The binder, an antibody Fv, covered a surface of a bacterial DUF86 domain-containing protein made up of a short loop and parts of the surrounding helices, where charged and polar side chains lay among hydrophobic ones.

Target sequence: MKTNEVYLRHILDAIQQIESYTSGIDREEFRSDRMRQDAVIRQIEVIGEASRQVSDDFQEEHNTIPWADIIGMRNRIAHDYTNVDLDIVWEVIHHDMPTLKDTVKRIFE

Starting design: VH: QVQLVQSGAEVKKPGASVKVSCKASGYTFTKFIIHWVRQAPGQGLEWMGYIIPEFGITKYNEKFRGKATMTSDTSASTAYMELSSLRSDDTAVYYCARNGSKSQALLYWGQGTTVTVSS VL: DIVMTQSPSTLSASVGDRVTITCKASQDVGGSLAWYQQKPGKAPKLLISDASKLQSGVPSRFSGSGSGTEFTLTISSLQPDDFATYFCQQTFFNVGTFGQGTKLEIK

This is the structural model for those sequences.
């Protein structure tokens, strides 16, 4: 079945989009660019939605991926629809996403 | 039964290096993360980083970047942590620990390895 | 990085007391928080994962609550076996930052 593979590719594609959106900018540039912030947050939502669609059996077989964190990440970075914790977003995309990307990528390869 | 068995205590001089091993049994080594945690005498727990053994992917607490090197040997179901350029303030107990099923909390712990650095 | 701050650093209590230990995160960690008990000379023991999920084999007098930046560990009726040091740990994205610990001593 290719259902899990499709969702994992969605996760990889979304991480690559985040990398593209933030390439060559620093924390202060990110904090001042609402359009870029919204684009990154949209991709974080895609990662969470795709992760939720990955089967329970696959998640059980890959305990190296923080499934609960990824699935719930959007809610954890936004306290309400008008308030996003940009420090958490910045930390996740620079310190946690690279490891997630590598892990997901190598599971396929 | 999941078990993490660490190598024995080490006494080292300043400037030397040490490599602590953590042999896992009772589960599929590549399905989980191995973390390293240190505890200096009379002090709290300090997270050092982790390794994803299947791929050799590591993440370090920045405090230990350059000090600690984490590796694994999947054929031996063993994780390693090497400390370089040892100083007296590296004296501590070093633990390996594994996350739980569908959890990031550290469910299984090794017995700890005491590393003493003295002249 | 995320800093975890526990209070109090030391707590004196008697058998039968209700005790509460607080852990504050410098950033929102959602529910990704664990509690550990450590006795002298022993490795830590996981008590609670995901802020409130009691680990199998842990007595029901232990409970955890909280989300976001503030979390509590409660022991409803303190027993002699509960005198130990307690640590919180944020576990968001497998990052494992610990609080500084709370030593629970017999009064």
């Amino acid at each position: 079945m290719k259902t899990n593979e499709v969702y994992l590719r969605h996760i990889l594609d979304a991480i690559q989009q985040i990398e593209s959106y933030t390439s060559g900018i620093d924390r202060e540039e990110f904090r001042s660019d609402r359009m870029r912030q919204d684009a990154v947050i949209r991709q974080i939502e895609v990662i969470g939605e795709a992760s939720r669609q990955v089967s329970d059996d696959f998640q059980e077989e890959h305990n190296t991926i923080p499934w609960a964190d990824i699935i719930g990440m959007r809610n954890r970075i936004a306290h309400d629809y008008t308030n996003v914790d940009l420090d958490i977003v910045w930390e996740v995309i620079h310190h946690d996403m690279p490891t997630l990307k590598d892990t997901v990528k190598r599971i396929f390869e | 039964q999941v078990q993490l068995v660490q190598s024995g205590a080490e006494v080292k001089k300043p400037g030397a290096s040490v490599k602590v091993s953590c042999k896992a049994s009772g589960y599929t080594f590549t399905k989980f993360i191995i973390h390293w945690v240190r505890q200096a005498p009379g002090q709290g727990l300090e997270w050092m980083g982790y390794i994803i053994p299947e791929f050799g992917i590591t993440k370090y607490n920045e405090k230990f970047r350059g000090k600690a090197t984490m590796t694994s040997d999947t054929s031996a179901s063993t994780a390693y942590m090497e400390l370089s350029s040892l100083r007296s303030d590296d004296t501590a107990v070093y633990y390996c620990a594994r996350n739980g099923s569908k959890s990031q909390a550290l469910l299984y712990w090794g017995q700890g390895t005491t590393v003493t650095v003295s002249s | 990085d995320i800093v975890m701050t526990q209070s109090p650093s030391t707590l004196s209590a008697s058998v039968g007391d209700r005790v509460t230990i607080t852990c504050k995160a410098s950033q929102d960690v959602g529910g990704s928080l664990a509690w550990y008990q450590q006795k002298p000379g022993k490795a830590p023991k996981l008590l609670i994962s995901d802020a409130s999920k009691l680990q199998s084999g842990v007595p029901s007098r232990f409970s955890g609550s909280g989300s976001g930046t503030e979390f509590t560990l409660t022991i409803s009726s303190l027993q002699p076996d509960d005198f130990a040091t307690y640590f919180c740990q944020q576990t968001f994205f497998n990052v494992g930052t610990f609080g500084q610990g709370t030593k629970l001593e017999i009064k």

All structures and binding outcomes described here were computed, and none was measured experimentally. Binder residues carry the prefix H: (heavy chain) or L: (light chain), and unprefixed residues belong to the target. Numbering is sequential along each chain rather than by an antibody convention. Each variant was made from and compared with the current lead, initially the starting design.

## Variant 1: L:F92W

The substitution L:F92W, in CDR-L3, was predicted to be neutral. The phenylalanine had rested against D69, R76 and V92, and the larger tryptophan kept these neighbours while also reaching M73. The site appeared to have room for a bigger ring without rewarding it, and the starting design remained the lead.

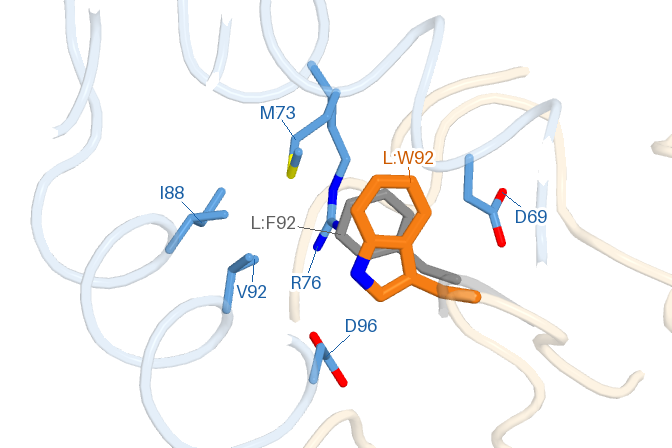
L:F92W near D69, M73, R76 and V92, with the old side chain in gray, the new one in orange and target residues in blue. In every panel, a dashed line is a polar contact in that particular model; the text goes by what most predictions agree on, which may be fewer bonds.

## Variant 2: L:T91V

With L:T91V, also in CDR-L3, the modelled interface neither improved nor deteriorated. Threonine and the similarly shaped valine both only grazed D69, suggesting that the hydroxyl mattered little. Elsewhere, L:N94 gained a hydrogen bond to the T64 backbone and L:S32 lost its bond to R76. The substitution was not kept.

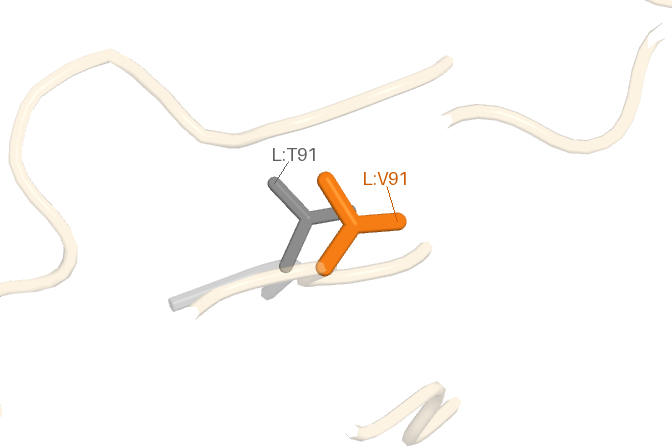
L:T91V, with no target residue near enough to be shown.

## Variant 3: H:T30V

H:T30V, in CDR-H1, was predicted to be harmless but of no benefit. Either side chain made only marginal contact with T64. The hydrogen bonds from the H:K31 backbone and from H:N99 to the N63 backbone disappeared, apparently at little cost. The lead was unchanged.

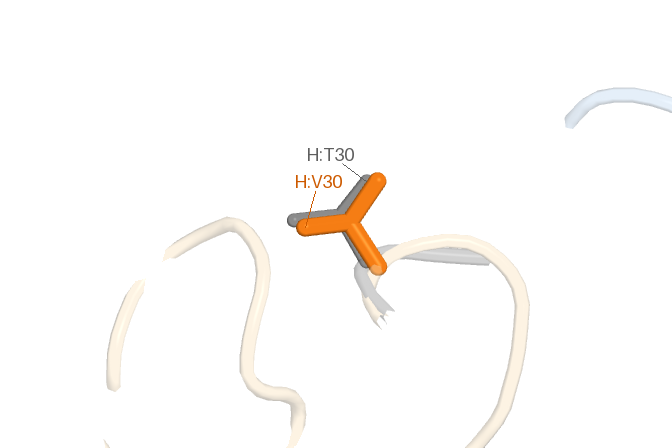
H:T30V, with no target residue within drawing distance.

## Variant 4: L:F93V

Predicted binding stayed about level after L:F93V in CDR-L3. The phenylalanine had contacted P66, D69, I70, M73, V92 and D96, with its backbone hydrogen-bonded to D69. Valine reached only V92, and L:F92 lost contact with D69. New hydrogen bonds on the heavy-chain side may have compensated: they joined the backbones of H:K31 and T64, H:S101 to E60, and H:K102 to Q59. The lead kept its phenylalanine.

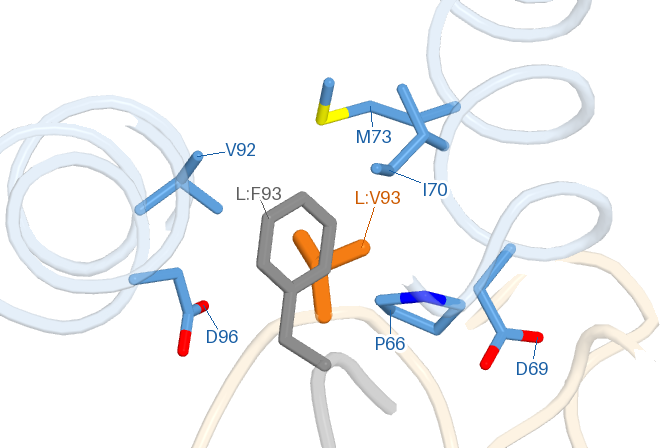
L:F93V among P66, D69, I70, M73, V92 and D96.

## Variant 5: H:S101R

H:S101R, in CDR-H3, gave a predicted gain. Whereas serine had only brushed N63, the long, positively charged arginine formed a salt bridge with E60. This pairing at an acidic patch probably outweighed the loss of the hydrogen bonds from H:K31 and H:N99 to the N63 backbone, which had also seemed dispensable in variant 3. The variant became the current lead.

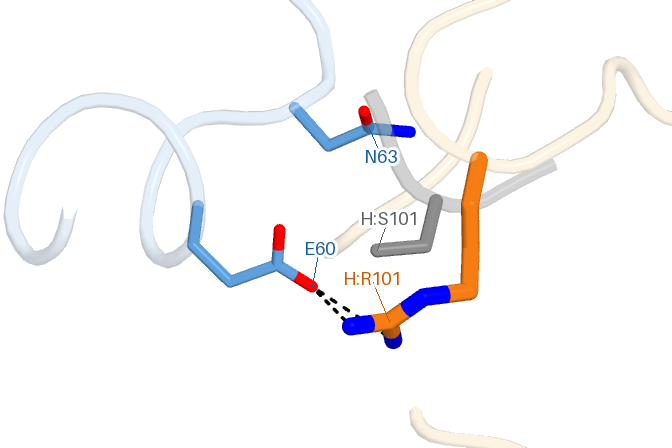
H:S101R with E60 and N63.

## Variant 6: H:I52E

The modelled interface deteriorated sharply with H:I52E in CDR-H2. Glutamate lay against T64 as isoleucine had, but H:F55 lost contact with T103. A new contact between H:K31 and E61 and a hydrogen bond from L:N94 to the T64 backbone did not compensate. A likely cause was the cost of placing a charge, with no evident partner, where a hydrophobic side chain had been. The variant was discarded.

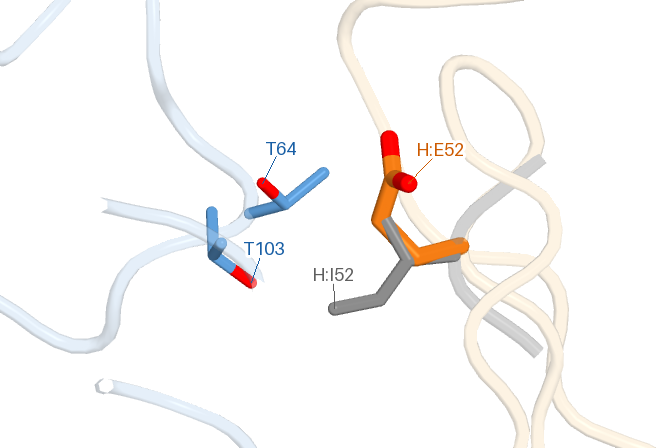
H:I52E beside T64 and T103.

## Variant 7: H:I33H

In CDR-H1, H:I33H was predicted to be harmful. Histidine preserved the isoleucine's contact with T64 and added a hydrogen bond to that residue's backbone, so the contacts alone did not explain the result. The polar ring may have paid more to shed water than the new bond returned. Isoleucine was retained.

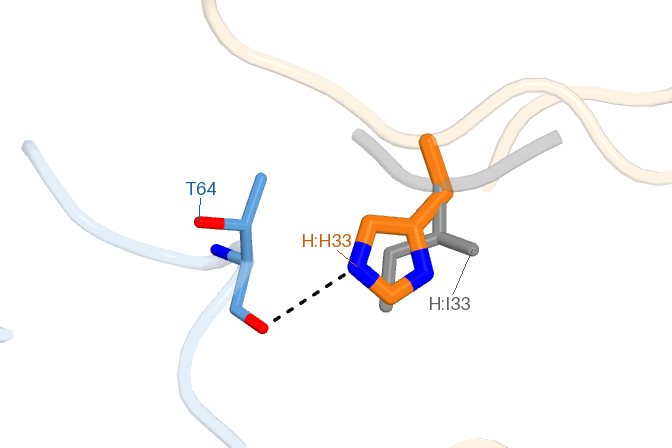
H:I33H next to T64.

## Variant 8: H:I52L

A predicted loss followed H:I52L. Leucine kept the T64 contact and reached T103, and L:N94 gained a hydrogen bond to the T64 backbone, but the bonds from the H:K102 backbone to N63 and from L:S32 to R76 were lost. Because leucine differs from isoleucine only in its branching, this position seemed sensitive to shape as well as polarity. The current lead stood.

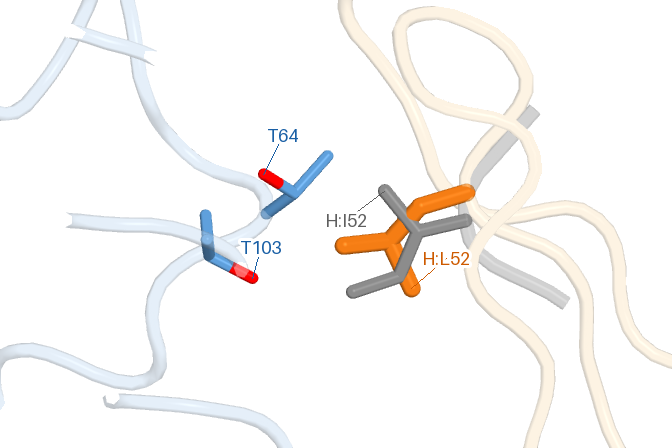
H:I52L with T64 and T103.

## Variant 9: H:F55V and H:G100Y

Together, H:F55V in CDR-H2 and H:G100Y in CDR-H3 produced a predicted loss. The phenylalanine had lain across T103, R106 and I107, with a backbone hydrogen bond to R106, whereas valine merely touched R106. Glycine had skimmed N63, and tyrosine found no lasting partner.

H:I57 also lost T103 and H:K59 its bond to the H95 backbone, although H:E54 met R106 and H:N99 bonded to the N63 backbone. Reduced coverage of the target's last helix was a plausible cause, but the substitutions were not tested separately. Neither was kept.

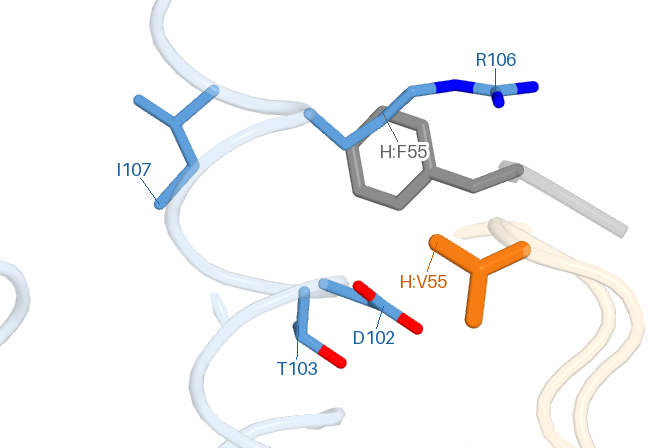
H:F55V facing D102, T103, R106 and I107.

## Variant 10: H:I52Y and H:R101Y

The combination of H:I52Y and H:R101Y was predicted to be very harmful. The binder could not be placed reliably on the target, so no new contacts could be assigned. Tyrosine may have been too bulky for the isoleucine's place beside T64, and it could not supply the charge that H:R101 had offered E60. Either change or both could have been responsible, and the lead stayed as it was.

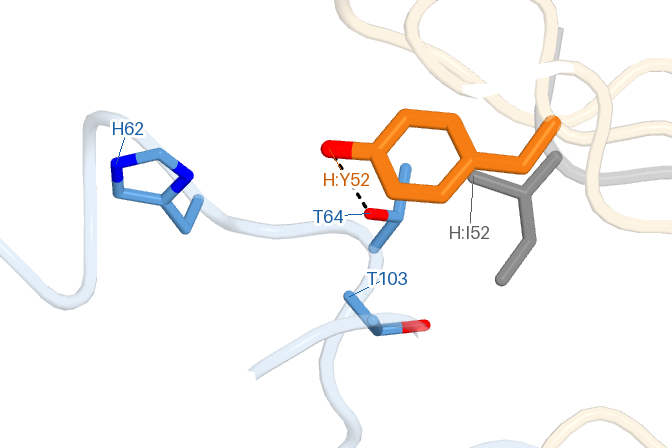
H:I52Y in the vicinity of H62, T64 and T103.

## Variant 11: H:Q104R

The modelled interface improved with H:Q104R in CDR-H3. Glutamine had scarcely reached P66 and D69. Arginine leaned on P66 and hydrogen-bonded to the N63 side chain and the backbones of N63 and I65, probably because its length and hydrogen-bond donors suited the loop's exposed carbonyls.

Around it, H:N99 bonded to N63, the H:R101 backbone replaced that of H:K102 as a partner for N63, and H:K31 settled against E61. This variant, carrying H:S101R and H:Q104R, became the current lead.

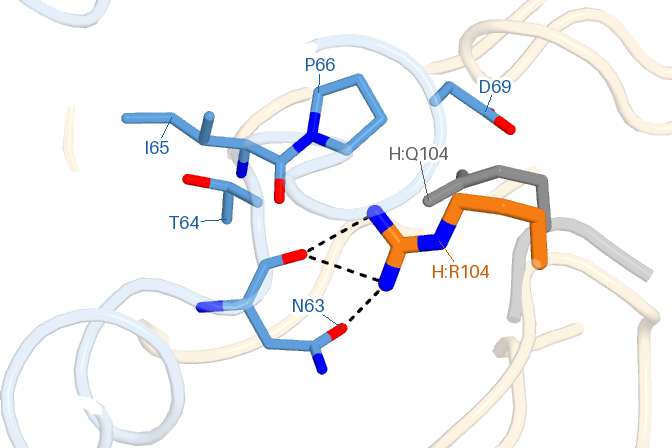
H:Q104R alongside N63, T64, I65, P66 and D69.

## Variant 12: H:I33E and H:R104Y

Pairing H:I33E with H:R104Y led to a large predicted loss. Glutamate stayed against T64. Tyrosine contacted I65 and P66 and bonded to the I65 and W67 backbones, but the arginine's bonds to N63 vanished, as did those of H:N99 and H:R101. Meanwhile H:K102 engaged E60 and N63, and L:S32 bonded to D69.

A charge beside T64 and a weakened network around N63 were both plausible causes, though their shares could not be separated. Both substitutions were dropped.

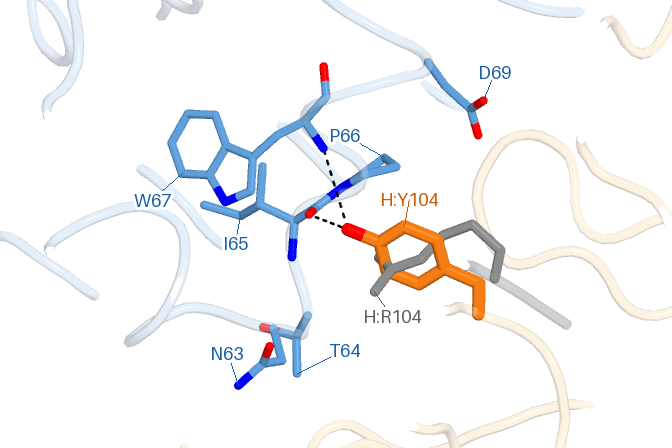
H:R104Y with N63, I65, P66 and W67.

## Variant 13: H:F55D

H:F55D was predicted to be strongly harmful. Aspartate remained against R106 but formed no salt bridge with it, and lacked the phenylalanine's I107 contact and backbone hydrogen bond to R106. H:I57 lost T103, while L:S32 gained a bond to D69. In keeping with variant 9, this helix seemed to favor a broad hydrophobic ring, despite the positive charge on R106. The lead retained H:F55.

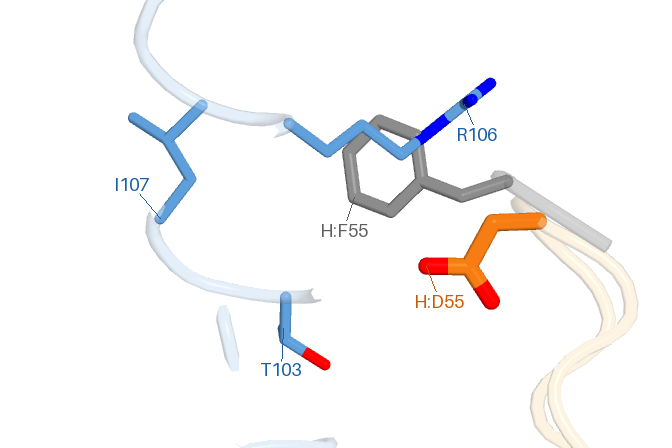
H:F55D near T103, R106 and I107.

## Variant 14: H:R104Q and L:F92Y

When H:R104Q was combined with L:F92Y, the modelled interface deteriorated greatly. Glutamine again made only glancing contact with P66 and D69, and the arginine's bonds to the loop were lost along with those from H:N99 and H:R101 to N63. Bonds from the H:K102 backbone to N63 and from L:S32 to D69 appeared instead.

Tyrosine contacted D69 and R76 just as phenylalanine had. These contacts and variant 11 pointed to removal of the arginine, although a cost from the tyrosine could not be excluded. Neither change was adopted.

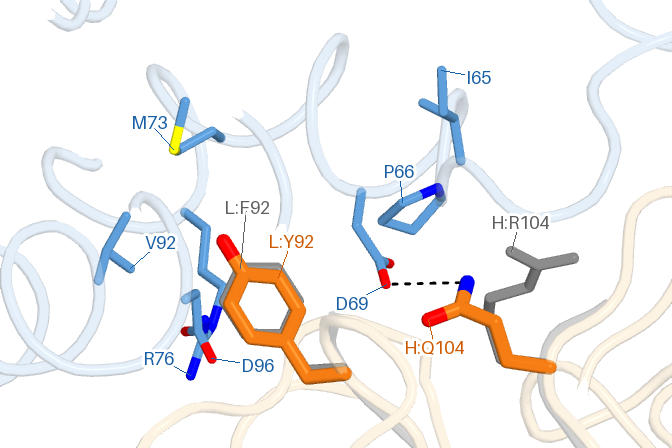
L:F92Y and H:R104Q with target residues including I65, P66, D69 and R76.

## Variant 15: L:V29R and L:G96A

L:V29R in CDR-L1 and L:G96A in CDR-L3 were jointly predicted to be helpful. Arginine kept the valine's backbone hydrogen bond to R76, lay against I88 and formed a salt bridge with E91. L:Q27 also reached I88, while neither L:G96 nor L:A96 contacted the target consistently. The salt bridge from H:K59 to D96 was lost, as were the contacts of H:R104 with P66 and L:F92 with R76.

Arginine's aliphatic stem and charged tip plausibly suited I88 and E91, but an indirect effect of alanine on loop shape remained possible. Both substitutions were carried forward.

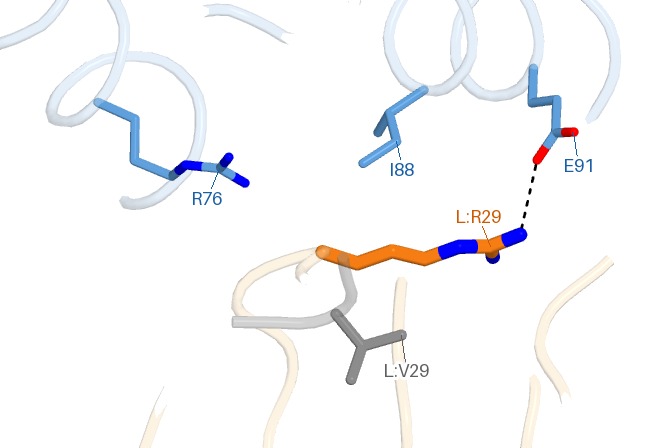
L:V29R with R76, I88 and E91.

## Final design and target preferences

The best design was variant 15, which carried H:S101R, H:Q104R, L:V29R and L:G96A. It showed a large predicted gain over the starting design, and its interface was modelled with confidence.

Final design: VH: QVQLVQSGAEVKKPGASVKVSCKASGYTFTKFIIHWVRQAPGQGLEWMGYIIPEFGITKYNEKFRGKATMTSDTSASTAYMELSSLRSDDTAVYYCARNGRKSRALLYWGQGTTVTVSS VL: DIVMTQSPSTLSASVGDRVTITCKASQDRGGSLAWYQQKPGKAPKLLISDASKLQSGVPSRFSGSGSGTEFTLTISSLQPDDFATYFCQQTFFNVATFGQGTKLEIK

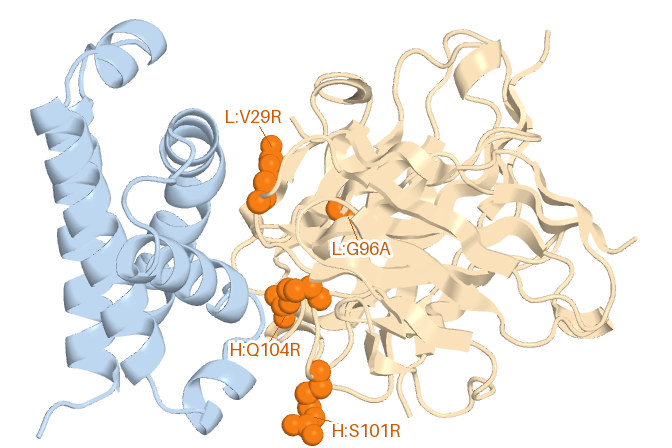
The final complex, with the target in pale blue, the binder in pale orange and side chains that differ from the start as orange spheres.

The predictions favored long, positively charged side chains where specific partners were within reach: H:R101 for E60, H:R104 for the side chain and backbone of N63, and L:R29 for I88 and E91, the last tested only with L:A96. They also favored keeping hydrophobic residues of the existing shapes, namely H:I33 and H:I52 against T64, and the aromatic H:F55 across T103, R106 and I107. L:F92 and L:F93 covered the region around D69 and V92 but were more tolerant, accepting tryptophan and valine respectively in the starting design.

The predictions argued against acidic or polar replacements beside T64, altered branching at H:I52, a small or acidic residue in place of H:F55, and removal of the CDR-H3 arginines. Extra contacts or hydrogen bonds alone did not ensure a predicted gain, which seemed to require a side chain matched to its site in both shape and charge.